Researcher: The surface this antibody Fv covers on a betaproteobacterial high-potential iron-sulfur protein is mostly loops, with a short helical stretch. It offers leucines, alanines and proline beside a lysine-bearing tail.

The target is: MTSRREFIQIVPLAGAALFTGRSAMAAPVDEKDPQAVALGYVADAAKADKAKYKQFVAGSHCGNCALFQGKPTDATGNCPLFAGKQVNNKGWCSAWAKKA

The starting binder is: VH: QVQLVQSGAEVKKPGASVKVSCKASGYTLTDFPISWVRQAPGQGIEWMGWIDPGNGDTNYAQKVQGRVTMTTDRSTSTAYMDLRSLRSDDTAVYYCARSKLFHLLGRPIVSGFHVWGQGTTVTVSS VL: DVVMTQSPLSLPVTLGQPASISCRSSQSIDDLFAAVSLNWFQQRPGQSPRRLIYKASPDNSGVPDRFSGSGSGTDFTLKISRVEAEDVGFYYCMQSLESPPTFGGGTKVEIK

The two are predicted to dock like this:
Amino acid sequence: MTSRREFIQIVPLAGAALFTGRSAMAAPVDEKDPQAVALGYVADAAKADKAKYKQFVAGSHCGNCALFQGKPTDATGNCPLFAGKQVNNKGWCSAWAKKA
Amino acid sequence: QVQLVQSGAEVKKPGASVKVSCKASGYTLTDFPISWVRQAPGQGIEWMGWIDPGNGDTNYAQKVQGRVTMTTDRSTSTAYMDLRSLRSDDTAVYYCARSKLFHLLGRPIVSGFHVWGQGTTVTVSS
Amino acid sequence: DVVMTQSPLSLPVTLGQPASISCRSSQSIDDLFAAVSLNWFQQRPGQSPRRLIYKASPDNSGVPDRFSGSGSGTDFTLKISRVEAEDVGFYYCMQSLESPPTFGGGTKVEIK
């Protein structure tokens, strides 16, 4: 009973990771990475440098970006500008474009 | 849901003009640029230009510069491409396509092309 | 203008087998910019072109996962991991980094 219940437990994050393919194997984008610095990437859109990036749109974040390769509700997802790494859904960068 | 529906086929003589319409539905026209491309019979695809319906900015391919005007009408959600001084080598299927504008390291890049009109055949013959 | 050279011009394929289409640009495209400025399109017979790979937006794309794009610099590849009958048609690459956007000459894919 107990051991079977423990083996059957499905981690919700693992299911989300399988949707995005290899997201469980990918490291998150580090805000200090040279490419992240160049694009102004922050893991939390509230910390975006709005003085430097005047194109910032209120409410914009990776989760509603045209480049986000996850479901809108996934906590992280792939982005082609950060190949091999995960962006935070609540993050932001200067290349943000409205999702269609 | 999102659609671009183009006007019907046109037959024109050399020296005439043609105006092709592209009606957008399922989204707000001013949210995305519209690109125009053409494809001559048995040939590849040639970009003609784009228009940003939000501010009216245009960019035309050099080959058609001076003969093309791209406009939009917000009230009808319609984009237009007017090509003047038609020649026989303007015979093609003309497409509108919805684009996206990306700003990457301060550089604007027109991309996207996710939604295409059905095409408008323009035949130029004497 | 940036010239995009595709090869092969004609690609006969066997159902269920992989296929690969090459696209070479006359100028180098930095990998970062290629992510948004290098695109592939499919045109089935008698239809308008259809975007295959946007690289960033899998939701509602409608593009089967058997299509993938790769490459860097001047050399770019579209792969079909397992060809299906519906994959018949013309395929085009496009660059939009330098104005004007330019397309490759096309590759005709047909079943053997």
């Amino acid at each position: 009973m107990t051991s079977r219940r423990e083996f059957i437990q499905i981690v919700p994050l693992a299911g989300a990771a399988l949707f995005t393919g290899r997201s469980a194997m990918a490291a998150p984008v580090d805000e200090k990475d040279p490419q992240a610095v160049a694009l102004g990437y922050v893991a939390d859109a509230a910390k975006a440098d709005k003085a430097k990036y005047k194109q910032f749109v209120a409410g914009s974040h990776c989760g509603n970006c045209a480049l986000f390769q996850g479901k809108p509700t996934d906590a992280t997802g792939n982005c082609p500008l950060f190949a091999g790494k995960q962006v935070n859904n609540k993050g932001w960068c200067s290349a943000w474009a409205k999702k269609a | 849901q999102v659609q671009l529906v183009q006007s019907g086929a046109e037959v024109k003589k050399p020296g005439a003009s043609v105006k092709v319409s592209c009606k957008a539905s399922g989204y707000t026209l001013t949210d995305f640029p519209i690109s125009w491309v053409r494809q001559a019979p048995g040939q590849g695809i040639e970009w003609m230009g784009w228009i940003d319906p939000g501010n009216g900015d245009t960019n035309y391919a050099q080959k058609v510069q001076g003969r093309v005007t791209m406009t939009t009408d917000r009230s009808t959600s319609t984009a237009y491409m007017d090509l003047r001084s038609l020649r026989s080598d303007d015979t093609a299927v003309y497409y509108c396509a919805r684009s996206k504008l990306f700003h990457l390291l301060g550089r604007p890049i027109v991309s996207g092309f996710h939604v295409w009109g059905q095409g408008t055949t323009v035949t130029v013959s004497s | 203008d940036v010239v995009m050279t595709q090869s092969p011009l004609s690609l006969p394929v066997t159902l269920g087998q992989p296929a690969s289409i090459s696209c070479r640009s006359s100028q180098s495209i930095d990998d970062l910019f290629a992510a948004v400025s290098l695109n592939w399109f499919q045109q089935r017979p008698g239809q308008s072109p259809r975007r295959l790979i946007y690289k960033a937006s899998p939701d509602n794309s409608g593009v089967p996962d058997r299509f993938s794009g790769s490459g860097s610099g001047t050399d770019f590849t579209l792969k079909i991991s397992r060809v299906e009958a519906e994959d018949v048609g013309f395929y085009y690459c496009m660059q939009s980094l330098e104005s004007p956007p330019t397309f490759g000459g096309g590759t005709k894919v047909e079943i053997k």

Modeller: All structures and outcomes here are computed predictions, untested by experiment. Binder residues carry HC or LC for the heavy or light chain, and the rest are the target's. Numbering is sequential along each chain. Each variant is compared with the best design so far, the reference.

Researcher: Is LC Ser57 to His a gain, a loss or neutral for binding?

Modeller: Neutral, by prediction, so the reference stays. This CDR-L2 serine has no stable contact, and the longer histidine only grazes Gln69, apparently too lightly to matter.

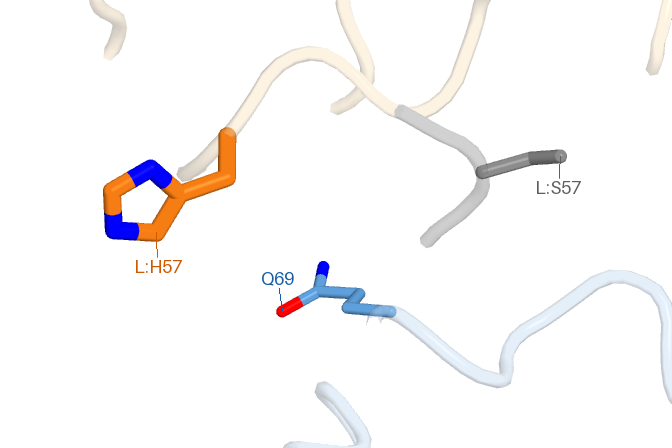
LC Ser57 to His near Gln69, with the old side chain gray, the new one orange and the target's residues blue. Each close-up shows one of several predicted models, with close polar atoms joined by dashes; a bond that most other predictions lack is treated as absent in the text.

Researcher: Does HC Phe32 to Thr do anything to binding?

Modeller: Yes, it strengthens predicted binding and becomes the reference. The CDR-H1 phenylalanine rests on Ala100, while threonine makes no lasting contact. The pose shifts, so removing the bulky ring may let the binder settle better.

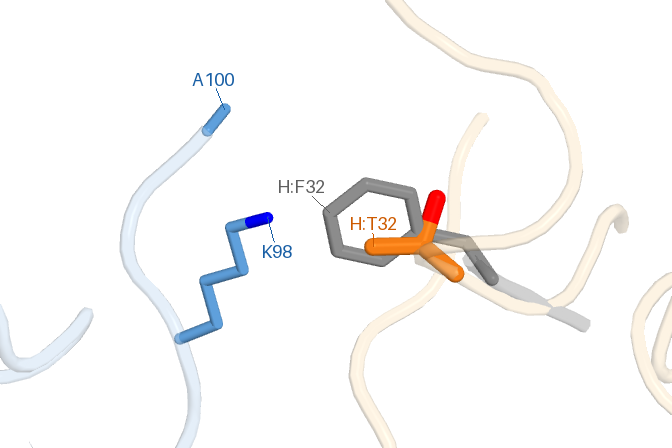
HC Phe32 to Thr, with target Lys98 and Ala100.

Researcher: After HC Asp31 to Tyr, does binding go down?

Modeller: Yes, predicted binding falls sharply. This CDR-H1 aspartate forms a salt bridge with Lys98, which uncharged tyrosine cannot replace. That may be the cause, though the variant has no reliable pose to inspect.

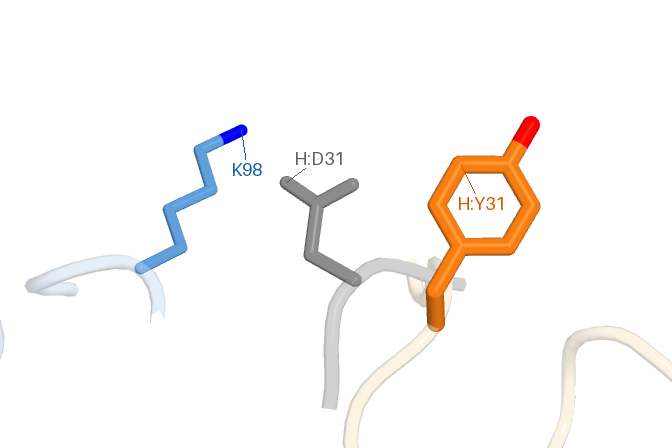
HC Asp31 to Tyr, overlaid on the reference pose beside target Lys98.

Researcher: Should I prioritize LC Val36 to Trp?

Modeller: No, expected binding is far weaker. The CDR-L1 valine sits against Leu67, and with tryptophan the binder's placement becomes uncertain. The large ring probably overfills a space suited to a small hydrophobic group.

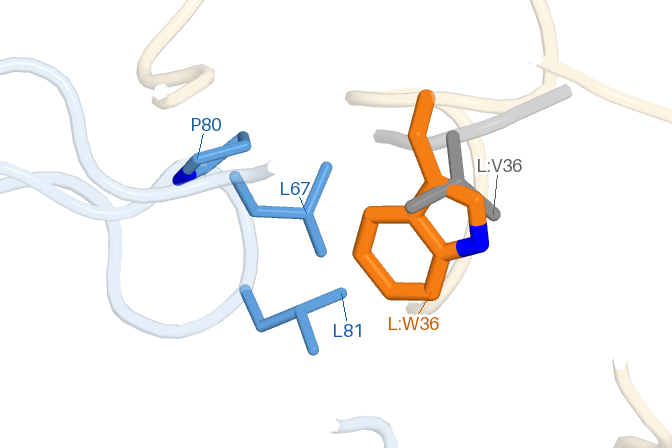
LC Val36 to Trp, overlaid on the reference pose near target Leu67, Pro80 and Leu81.

Researcher: Does LC Tyr54 to Phe weaken or strengthen the grip?

Modeller: It greatly weakens the modelled grip. This framework tyrosine lies against Leu67, and phenylalanine leaves no dependable pose. Only the hydroxyl is removed, so it seems important, though the contacts don't show why.

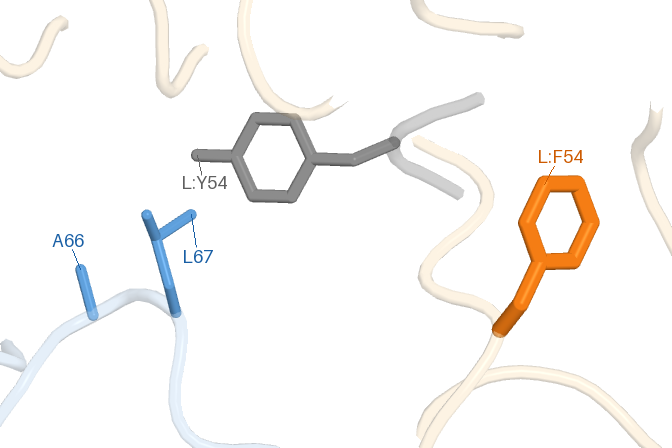
LC Tyr54 to Phe, overlaid on the reference pose near target Ala66 and Leu67.

Researcher: How would you label HC Leu101 to Lys: gain, loss or neutral?

Modeller: A large predicted loss. The CDR-H3 leucine only brushes Ala97, yet the lysine variant cannot be placed reliably. Perhaps the leucine supports the loop's shape, or its surroundings tolerate charge poorly.

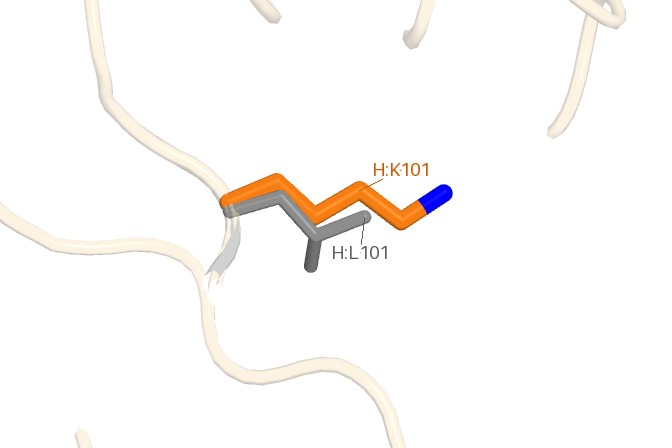
HC Leu101 to Lys, overlaid on the reference pose with no target residue close enough to draw.

Researcher: Does HC Leu104 to Pro affect binding at all?

Modeller: Yes, computed binding is much weaker. This CDR-H3 leucine meets Leu81 in a hydrophobic pairing, and proline gives no trustworthy pose. It shortens the side chain's reach and constrains the backbone, either of which could hurt.

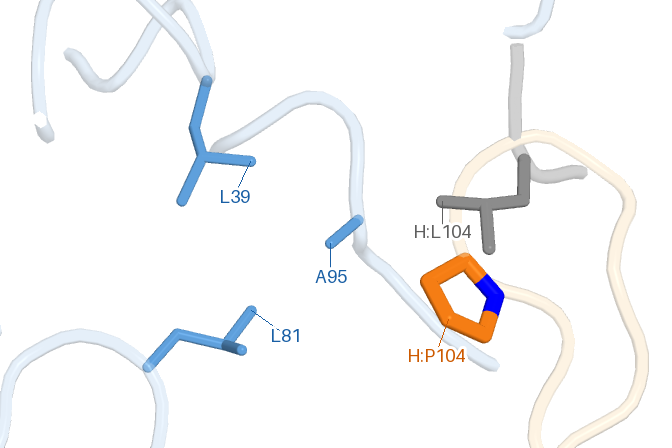
HC Leu104 to Pro, with target Leu39, Leu81 and Ala95.

Researcher: Does binding drop with LC Pro58 to Leu?

Modeller: Yes, steeply in the prediction. The CDR-L2 proline just skims Gln69, and with leucine the pose is uncertain. So light a contact explains little, but proline's rigidity may hold the loop in shape.

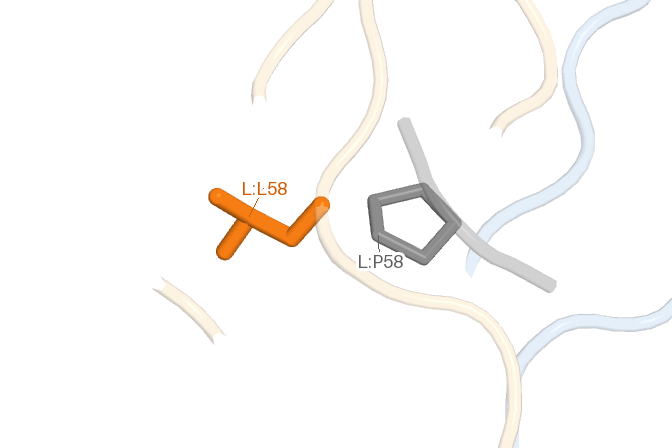
LC Pro58 to Leu, overlaid on the reference pose with no target residue close enough to draw.

Researcher: Is HC Asp31 to Asn one to prioritize?

Modeller: No, predicted binding falls a long way. The salt bridge to Lys98 gives way to an unresolved pose. Asparagine keeps aspartate's size but lacks its charge, so together with tyrosine it suggests that the negative charge matters here.

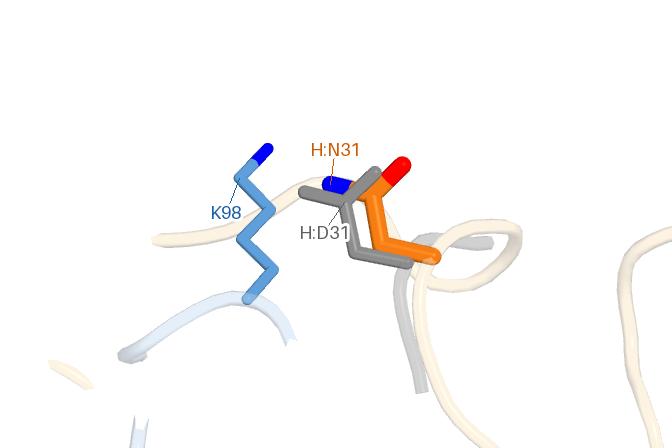
HC Asp31 to Asn, overlaid on the reference pose beside target Lys98.

Researcher: Do HC Val110 to His and HC Gly112 to Gln together loosen or tighten the grip?

Modeller: They tighten the modelled grip, and both enter the reference. Neither original CDR-H3 residue has a persistent contact. Histidine still has none, while glutamine lightly touches Ala66 and Leu67. The binder adopts a different pose, possibly through a reshaped loop, and neither change can take the credit alone.

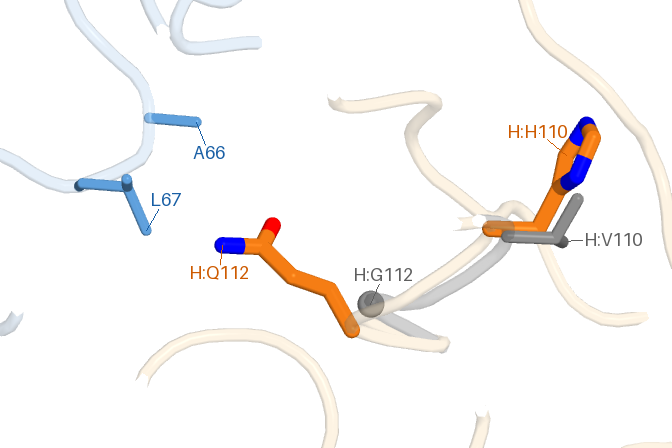
HC Val110 to His and HC Gly112 to Gln in the new pose, with target Ala66 and Leu67.

Researcher: Gain, loss or neutral for HC Phe102 to Tyr?

Modeller: A large computed loss. Both rings sit against Ala66, Leu67 and Ala97, but the pose moves and HC Lys100, a CDR-H3 neighbour, loses its packing on Ala66. The added hydroxyl may be hard to accommodate on this nonpolar patch.

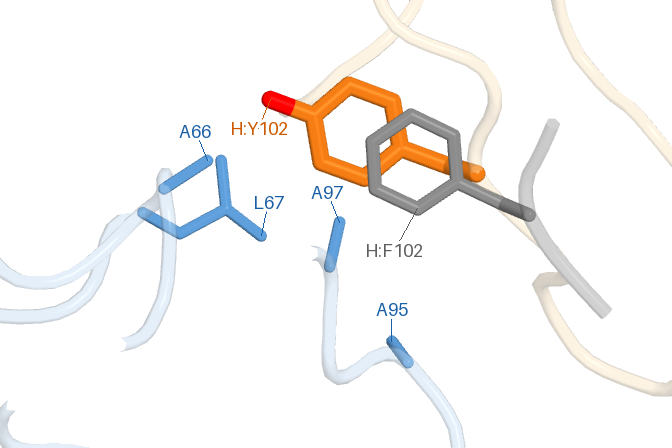
HC Phe102 to Tyr, with target Ala66, Leu67, Ala95 and Ala97.

Researcher: Does pairing LC Asp30 to Glu with LC Asp31 to Gly do anything?

Modeller: Not really. Predicted binding is about level, and the reference stays. In CDR-L1, neither acid at LC position 30 holds a contact. LC Asp31 lies against Ser3, Arg4 and Arg5 and hydrogen-bonds to the Arg4 backbone. Glycine gives all that up, so those contacts may be dispensable, or offset by the accompanying shift in pose.

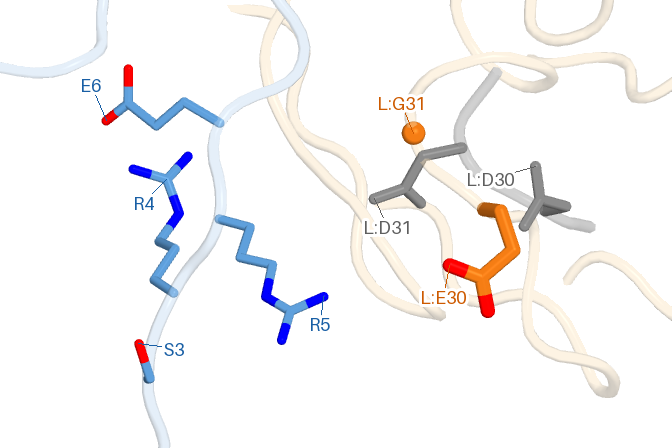
LC Asp30 to Glu and LC Asp31 to Gly, with target Ser3, Arg4, Arg5 and Glu6.

Researcher: Does binding go down with HC Thr32 to Phe, restoring the starting residue?

Modeller: Yes, it is predicted to fall. Threonine has no steady partner, whereas phenylalanine grazes Lys98 and Lys99. The pose shifts and HC Asp31 regains its salt bridge to Lys98, which the current reference lacks. Added contacts therefore don't explain the result, and the smaller residue again seems to allow a better fit.

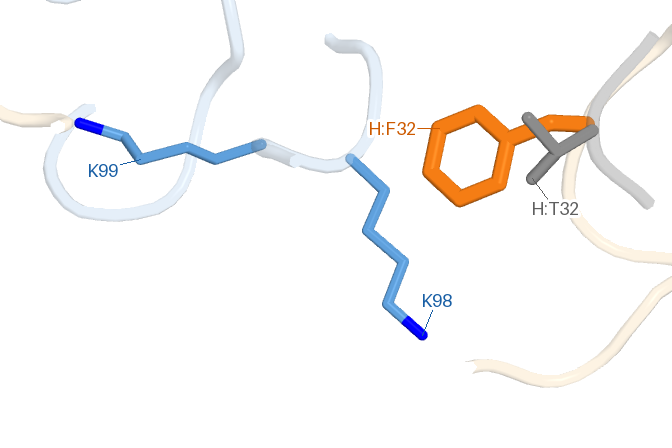
HC Thr32 to Phe, with target Lys98 and Lys99.

Researcher: Should HC Lys100 to Ile be a priority to make?

Modeller: Yes, expected binding rises, and it becomes the reference. Lysine packs against Ala66 and Ala97 and hydrogen-bonds to the Lys98 backbone. Isoleucine keeps only the Ala66 contact as the pose shifts. A nonpolar side chain plausibly suits that alanine, and removing a positive charge near the target's lysines may help.

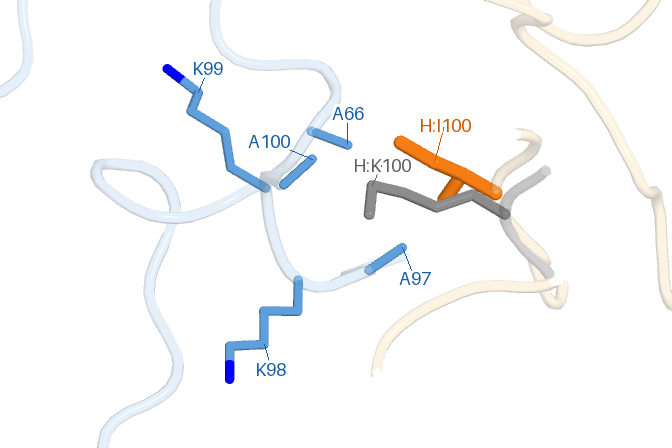
HC Lys100 to Ile, with target Ala66, Ala97, Lys98, Lys99 and Ala100.

Researcher: Is the grip weaker or stronger with HC Leu101 to Glu plus LC Leu32 to Ile?

Modeller: Far weaker, as modelled, with a shifted pose. Glutamate brushes Ala97 just as leucine does. In CDR-L1, LC Leu32 rests on Leu81, while isoleucine only skims Leu39 and Leu81. Looser packing could be responsible, or charge at HC position 101, as with lysine, but the two changes can't be separated.

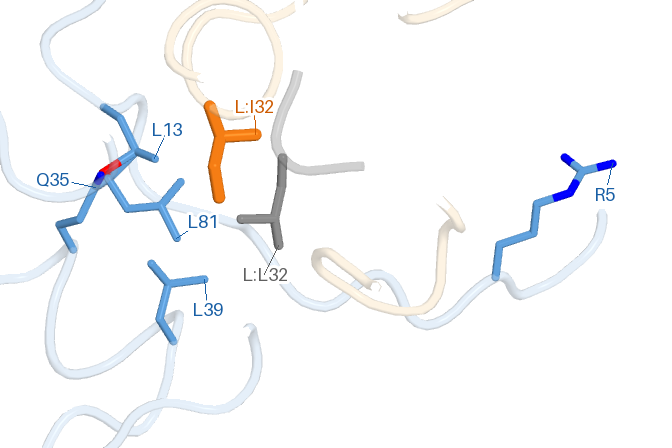
LC Leu32 to Ile, with target residues including Gln35, Leu39 and Leu81.

Researcher: Is HC Leu104 to Gly a gain, a loss or neutral?

Modeller: A large predicted loss. Glycine removes the side chain that meets Leu81, and no convincing pose emerges. Rigid proline and flexible glycine both fare badly, which points to leucine's hydrophobic bulk, although both could also disturb the loop.

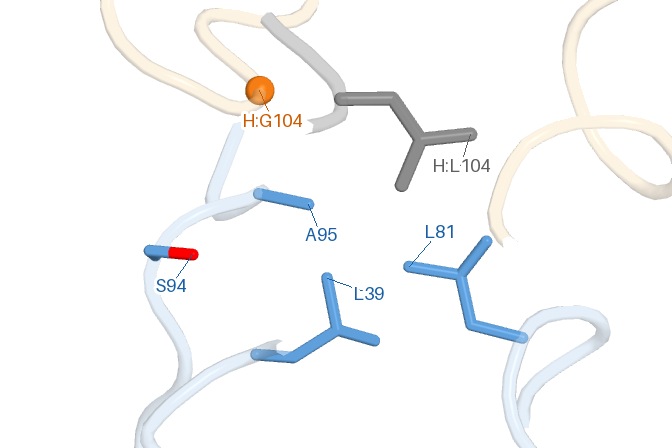
HC Leu104 to Gly, with target Leu39, Leu81, Ser94 and Ala95.

Researcher: Which design comes out best overall?

Modeller: The one carrying HC Phe32 to Thr, HC Lys100 to Ile, HC Val110 to His and HC Gly112 to Gln. It is predicted to be far better than the start, with a confidently modelled interface.

Its sequence is: VH: QVQLVQSGAEVKKPGASVKVSCKASGYTLTDTPISWVRQAPGQGIEWMGWIDPGNGDTNYAQKVQGRVTMTTDRSTSTAYMDLRSLRSDDTAVYYCARSILFHLLGRPIHSQFHVWGQGTTVTVSS VL: DVVMTQSPLSLPVTLGQPASISCRSSQSIDDLFAAVSLNWFQQRPGQSPRRLIYKASPDNSGVPDRFSGSGSGTDFTLKISRVEAEDVGFYYCMQSLESPPTFGGGTKVEIK

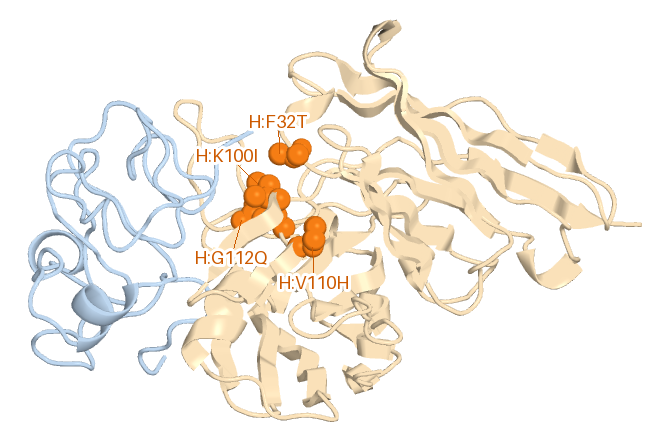
The final complex, with the target pale blue, the binder pale orange and side chains that differ from the start as orange spheres.

Researcher: What does this target want from a binder?

Modeller: The predictions favor closely fitted hydrophobic side chains. In CDR-H3, HC Ile100 meets Ala66, HC Phe102 covers Ala66, Leu67 and Ala97, HC Leu104 meets Leu81, and HC Leu105 meets Leu39. Alongside, LC Leu32, LC Ala35 and LC Val36 cover Leu81, Pro80 and Leu67 respectively. LC Tyr54 and LC Pro58, now against Gln69 and Pro72, seem to need their hydroxyl and rigid ring.

Near the target's tail, they favor an acid at HC position 31 for Lys98 and threonine over phenylalanine next to it. HC His110 and HC Gln112 are supported only as a pair. They argue against charge at HC position 101, lysine at HC position 100, a hydroxyl on HC Phe102, a large ring in place of LC Val36, and proline or glycine in place of HC Leu104.